A binder for this site on CobE, a cobalamin biosynthesis protein from Pseudomonas, had to cover a greasy helical surface while also accommodating a ring of arginines and lysines and a stretch of exposed backbone. The binder here was a nanobody, and every substitution below was made in it. All structures and effects came from comparing computer predictions, and none was measured.

Target sequence: MPDPVIIAGLGCRRGCTAAELHELLEKTLEQFALPLSALDGLASSTRKRGEAGLLQLAAGLGLPLDFYTAEQLMPYESQLSEGSEFVRELTGAASVAEASALAGAVERTGRSASLLCRKRRSTAATLAIARA

Starting nanobody, numbered sequentially like the target: QVQLVETGGGLVQAGGSLRLSCAASGNISSIDRTGWFRQAPGKQRELVAAISSGGSTNYADSVKGRFTISRDNTKGSVYLQMNSLKPEDTAVYYCAAAIFIFDDDADLYWGRGTQVTVSS

Computed backbone of the complex, before any changes:
């Protein structure tokens, strides 16, 4: 059986700190009984490519951080959690956290992915975790 | 932080009309979009109509031309005028409000729902 690949997908407000991202990640992993060592990478949208907090988090954790365009994220909009799908329907906004986690897991493995942890939020950040 | 209360549901014959109201309280100045979803027995909850704080509207194909969403600028209440009702419109109708947290995510708040039953 291949080891699962586990990707954390992140969304954030402009200027979100690495500390806030790290805290959200730690709290979410604790809630779902996953060690930090279980993560194989981080993912986000290309619109977040300039966010220093994301870059600092990835560097501090020693994890790859991959960015996906809106076009690359679009196929995963059908796999969002129920709450994220309602947000998309009402607002047009698809969850970057959930979609990028799924995209990252599929890209790494070539296998279908599922959400292990549905979107969680802090003041300035969102996080989801996918497995493939 | 935001509470939503729906009123105006009930029983109506096919071809009839109902007007649903959604009253919001709490942190209502932050609401970016409000809308109506519905859920029929055994089916998934689906979007019916949405309205932005700026007045832009959006409708499900199944209700276009029959339903109208609107805002009361004085009270901030949101309404769904439902005309030419069909038995297929029978469902619990839920008001939902979204507050954007980022350009690609939002917090979502729900009301308790109001039953609409359209008899043939």
């Amino acid at each position: 059986m291949p080891d699962p690949v586990i990707i954390a997908g992140l969304g954030c407000r402009r200027g979100c700190t690495a500390a806030e991202l790290h805290e959200l990640l730690e709290k979410t992993l604790e809630q779902f009984a996953l060690p930090l060592s279980a993560l194989d990478g981080l993912a986000s949208s290309t619109r977040k490519r300039g966010e220093a907090g994301l870059l600092q988090l990835a560097a501090g954790l020693g994890l790859p951080l991959d960015f996906y365009t809106a076009e690359q994220l679009m196929p995963y909009e059908s796999q969002l959690s129920e709450g994220s799908e309602f947000v998309r329907e009402l607002t047009g906004a698809a969850s970057v956290a959930e979609a990028s986690a799924l995209a990252g897991a599929v890209e790494r493995t070539g296998r279908s992915a599922s959400l292990l942890c549905r979107k969680r939020r802090s003041t300035a950040a969102t996080l989801a975790i996918a497995r493939a | 932080q935001v509470q939503l209360v729906e009123t105006g549901g009930g029983l109506v014959q096919a071809g009839g009309s109902l007007r649903l109201s959604c009253a919001a309280s709490g942190n209502i100045s932050s609401i970016d979009r409000t809308g109506w979803f519905r859920q029929a027995p055994g089916k998934q909850r689906e979007l019916v109509a949405a309205i932005s704080s700026g007045g832009s509207t959006n409708y499900a194909d199944s209700v276009k031309g029959r339903f109208t969403i609107s805002r009361d600028n004085t009270k901030g209440s949101v309404y769904l005028q439902m005309n030419s009702l069909k038995p297929e419109d029978t469902a619990v109708y839920y008001c939902a409000a979204a507050i954007f947290i980022f350009d690609d995510d939002a917090d979502l708040y729900w009301g308790r729902g109001t039953q609409v039953t359209v008899s043939s």

In the starting model, the nanobody's framework residues F37, R45, L47 and W110 lay against the target helix carrying F86, E89 and L90. CDR3 reached across to target residues C12, R13 and A124 to T126, and its aspartates paired with CobE's R47, K119 and R121.

The first step combined R33→Y and T34→D in CDR1 with F102→Y and L108→N in CDR3, and it scored far below the start. No reliable binding arrangement emerged. The binder's R33 had hydrogen-bonded to the backbone of target L90, F102 had nestled against C12 and R13, and L108 had covered F86 and V87. With so much disturbed, no single cause could be assigned.

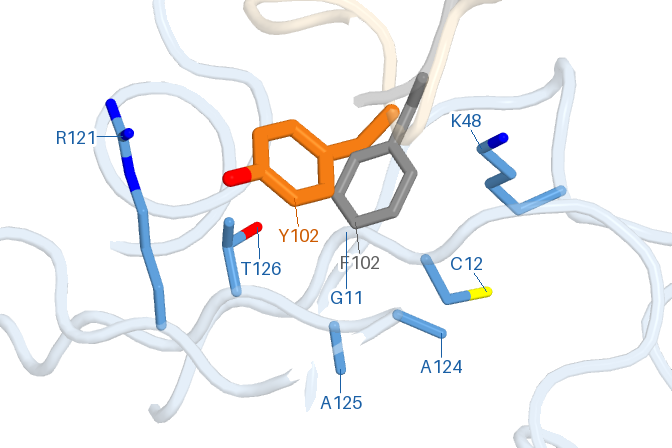
F102→Y near target G11, C12 and A124 to T126, with the old side chain gray, the new one orange and target residues blue. Each close-up shows one of several predicted models, with close polar atoms joined by dashes; only those that persist from model to model count as bonds in the text.

Step two, F102→S alone, was predicted to bind far more weakly. Phenylalanine had filled the space bounded by CobE's C12, R13, A124, A125 and T126. The serine variant could not be placed with confidence, and its side chain was probably too short to occupy that space.

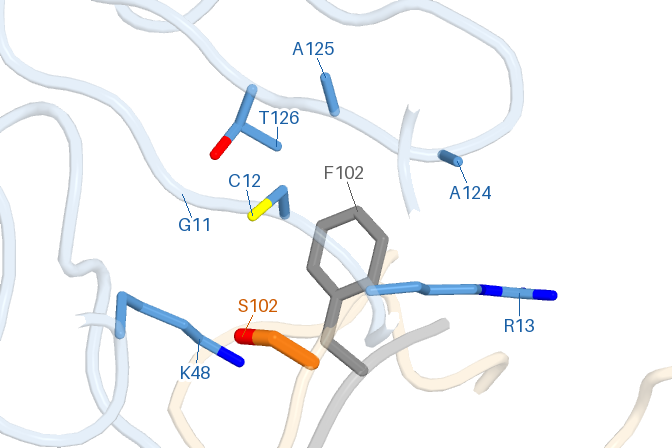
F102→S beside target G11 to R13 and A124 to T126.

In step three, A98→V, F102→D, D104→Q and D107→Y, all in CDR3, ranked lower than the start and left the binding geometry uncertain. Besides the ring at 102, the binder gave up the charges that had paired D104 with target R47 and D107 with target R121. Any of these losses could have mattered.

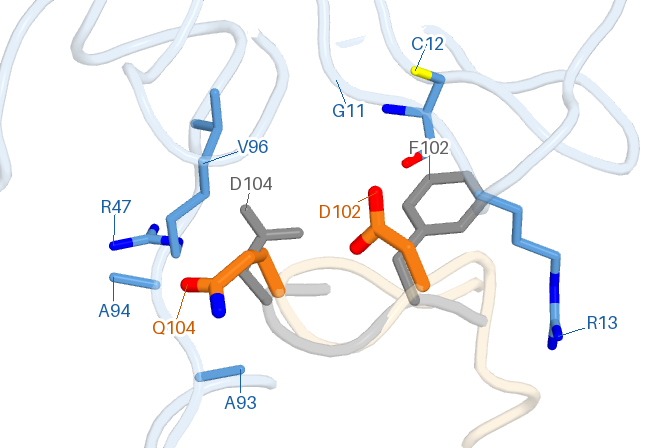
F102→D and D104→Q among target C12, R13, R47 and V96.

R33→A, the fourth step, brought a large predicted loss, with no dependable model of the complex. Arginine had lain across CobE's L90 and T91 and donated a hydrogen bond to the L90 backbone. A methyl group could presumably supply neither the coverage nor the bond.

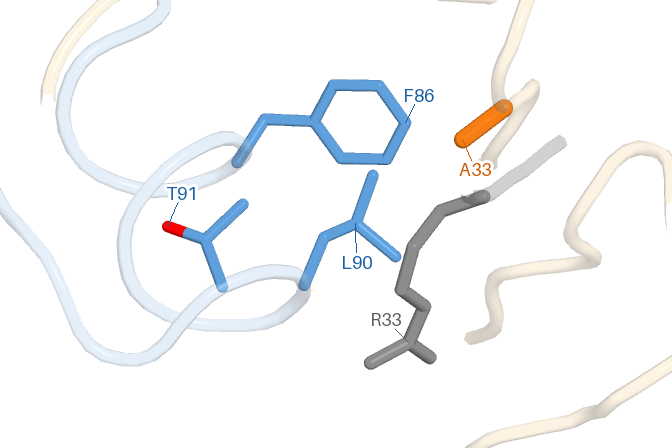
R33→A opposite target F86, L90 and T91.

Step five joined R33→Y, G35→L, D107→E and L108→Y, a set strongly disfavored by the calculation. Binder positions 33, 35 and 108 all faced the target helix around F86 and L90, so the new side chains may have crowded it. The model was too uncertain to confirm this.

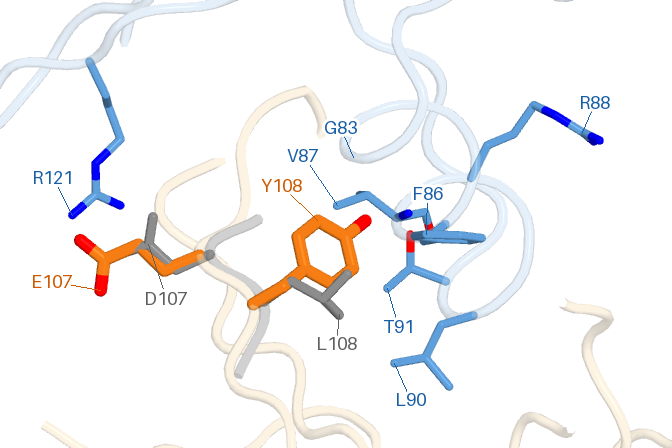
L108→Y and D107→E, laid onto the earlier design's pose, with target F86, V87, L90 and R121.

The sixth step made F100→M, F102→L, A106→R and D107→G, and ranked far lower, again without a trustworthy arrangement. It removed the rings that had met target T91 and C12, deleted the charge paired with target R121, and put an arginine near target K119. Poorer packing and charge repulsion were both plausible.

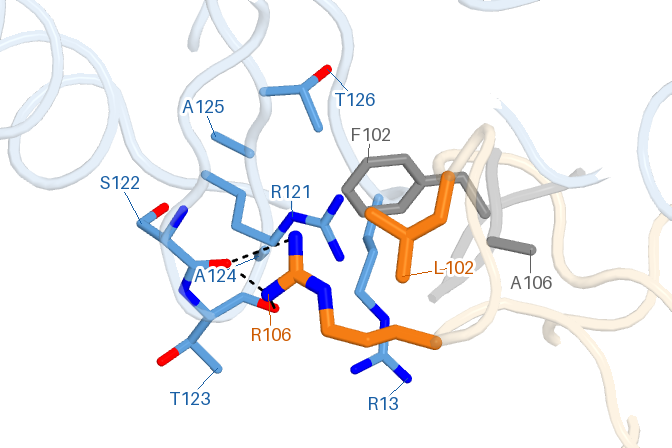
F102→L and A106→R near target R13 and R121 to T126.

Step seven, comprising R33→H, T34→I, A50→S in CDR2 and D104→G, was predicted to bind more tightly. The binder's H33 still rested on target L90 and T91, though without the hydrogen bond, while I34 and S50 only grazed L90, as their predecessors had. G104 gave up the salt bridge to CobE's R47 and the packing on V96. Elsewhere, binder D105 gained contact with target T126 and binder A98 lost contact with L90. The contacts did not explain the gain, and no substitution could be credited alone. All four were carried forward in the best design so far.

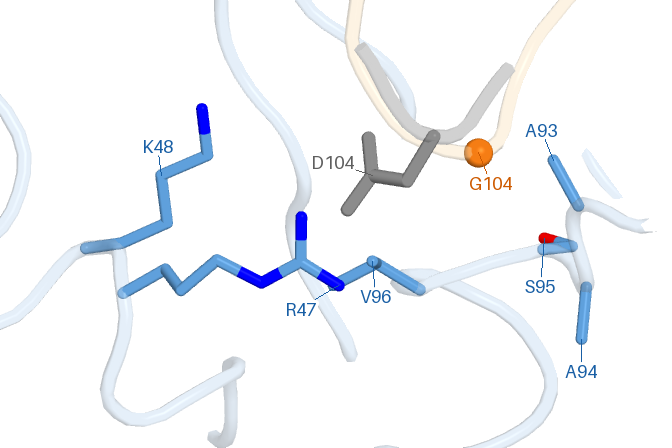
D104→G beside target R47, K48 and A93 to V96.

F102→L, made alone in step eight, scored below that design. Leucine touched the same target residues as phenylalanine, namely C12, R13 and A124 to T126, so the contacts offered no explanation. A flat ring may simply have fitted better than a branched chain.

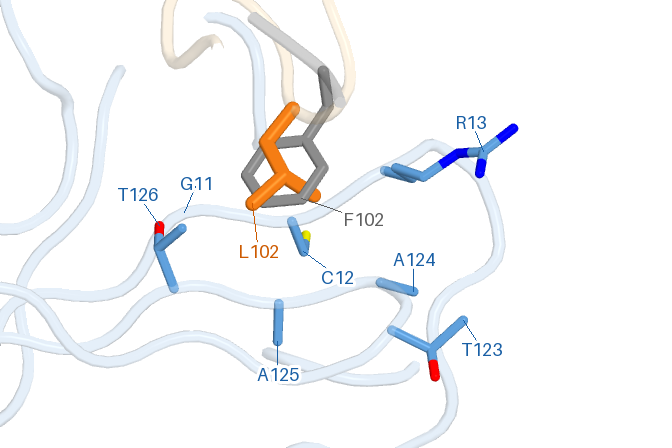
F102→L between target G11 to R13 and T123 to T126.

For step nine, H33→K, F100→L, F102→N and G104→D together gave a large predicted loss and no credible placement. The binder lost rings that had rested on target L90, T91 and A93 and beside C12 and R13. Returning aspartate to 104 did not rescue the combination.

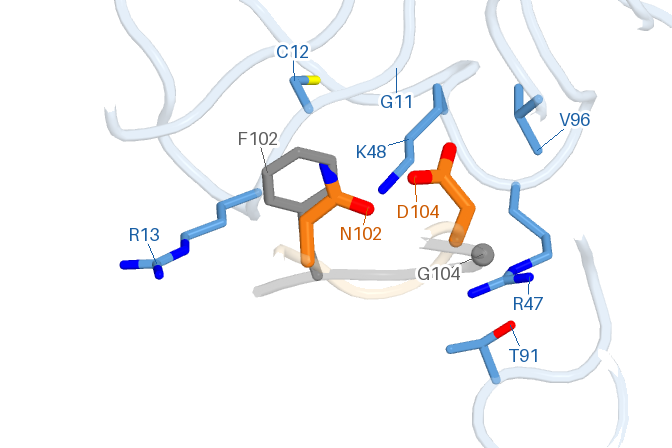
F102→N and G104→D with target C12, R13, R47 and V96.

In step ten, G104→L was disfavored by the calculation. Glycine had skimmed CobE's A93 to V96, whereas leucine packed against L80, S84, V87, R88 and A93 to S95. Binder D103 exchanged its salt bridge with target R47 for hydrogen bonds to A97 and T126, and binder D105 left T126 and paired with R121. The bulk apparently pushed the loop into a less suitable position, despite the added contact.

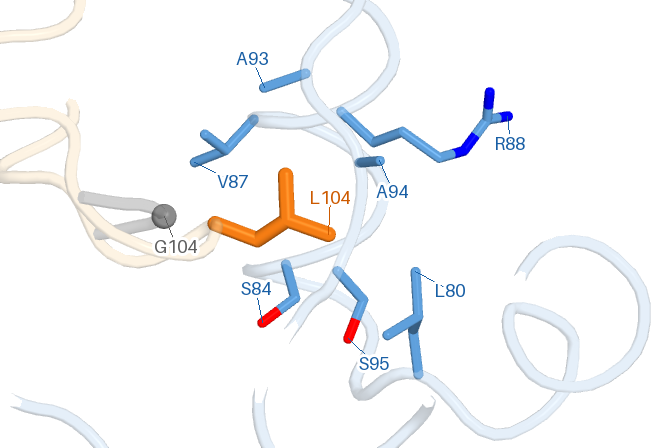
G104→L with target L80, S84, V87, R88 and A93 to S95, the old binder laid onto the new pose.

Step eleven introduced G35→L, S50→F, G104→I and D107→Y and ranked far below the best design so far. Large side chains replaced small residues that had only brushed target L90 or A93 to V96, and the charge facing target R121 disappeared. Crowding was a reasonable guess, but the complex could not be modelled reliably.

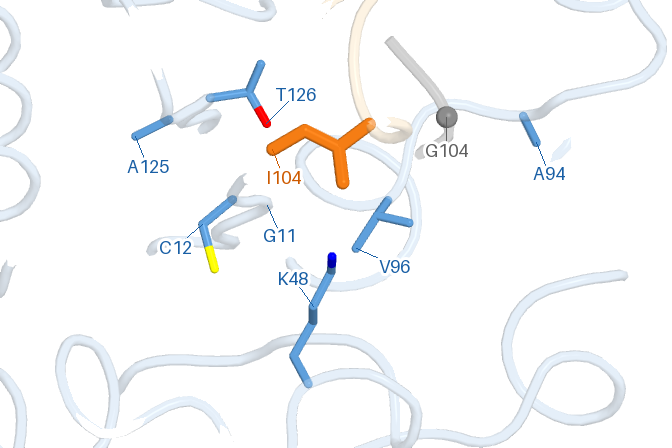
G104→I, laid onto the earlier design's pose, near target K48, A94, V96 and T126.

With H33→R, F100→D, F102→N and G104→D, step twelve was predicted to bind more weakly. The binder's D104 recovered its salt bridge with target R47, N102 hydrogen-bonded to T126, D100 formed a backbone hydrogen bond with R13, and I101 reached T126. However, binder positions 33 and 100 no longer packed on target T91, position 102 left A124 and A125, and framework contacts with E89 and L90 thinned. The polar bonds seemingly did not repay the lost packing.

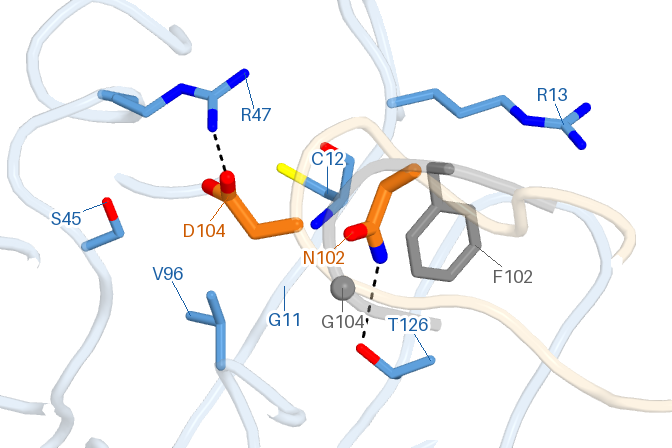
F102→N and G104→D among target C12, R13, R47, V96 and T126.

Step thirteen, F102→H, produced a large predicted gain. Like phenylalanine, histidine packed on CobE's C12, R13 and A125, but it also lay against G11 and hydrogen-bonded to the G11 backbone and to T126. Binder I101 gained contact with target T126, and binder G104 formed a backbone-to-backbone hydrogen bond with target V96. The imidazole probably suited the pocket because it kept a flat ring while satisfying the polar groups lining it. This variant became the best design so far.

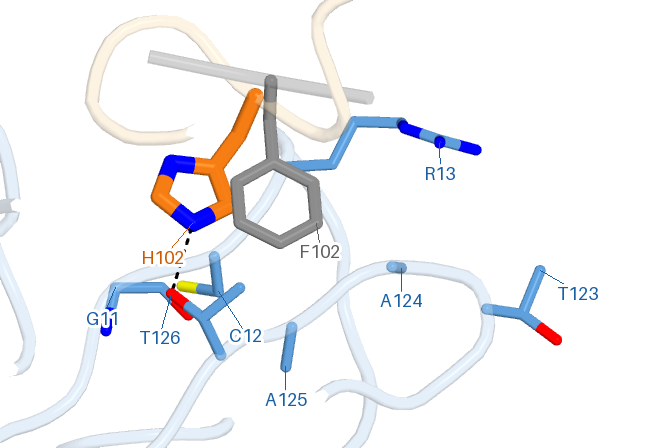
F102→H with target G11 to R13 and T123 to T126.

In step fourteen, D107→S scored below the histidine design. Aspartate had both packed against target R121 and formed a salt bridge with it, while serine kept only a hydrogen bond. Although binder I101 gained contact with target A125, the result suggested that the charge was worth keeping.

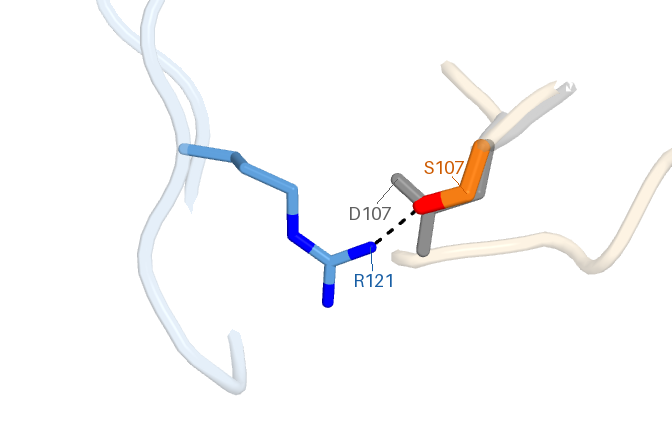
D107→S facing target R121.

D105→I, in step fifteen, was predicted to bind far more weakly, and its placement became unreliable. The aspartate had hydrogen-bonded to CobE's S95 and T126 and formed a salt bridge with K119. Isoleucine could do neither, and would likely have left those polar groups without a partner.

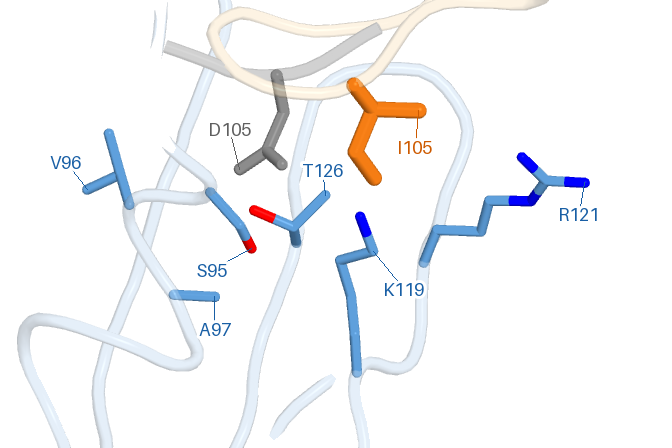
D105→I among target S95, K119, R121 and T126.

The best design overall came from step thirteen and carried R33→H, T34→I, A50→S, F102→H and D104→G. It ranked far higher than the start, with a confidently predicted interface.

Final sequence: QVQLVETGGGLVQAGGSLRLSCAASGNISSIDHIGWFRQAPGKQRELVASISSGGSTNYADSVKGRFTISRDNTKGSVYLQMNSLKPEDTAVYYCAAAIFIHDGDADLYWGRGTQVTVSS

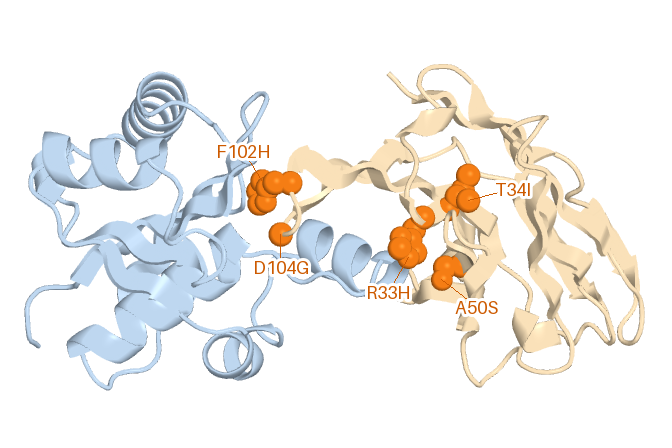
The final complex, with the target pale blue, the binder pale orange and side chains that differ from the start as orange spheres.

For this target, the predictions favored a flat ring able to hydrogen-bond at binder position 102, where histidine met CobE's G11 and T126. They favored aspartate at 105 and 107, facing the target's K119 and R121. Position 33 appeared to need enough side chain to cover target L90 and T91, as histidine and arginine did. Glycine at 104 lay close to the target's V96 backbone, though its benefit over aspartate was never isolated. The best model also used binder D103 against target R47 and K48, F100 against T91, and F37, L47, L108 and W110 on the helix from F86 to L90, but none of these was tested alone. The calculations argued against serine or leucine at 102, alanine at 33, bulk at 104, and removing the negative charge at 105 or 107.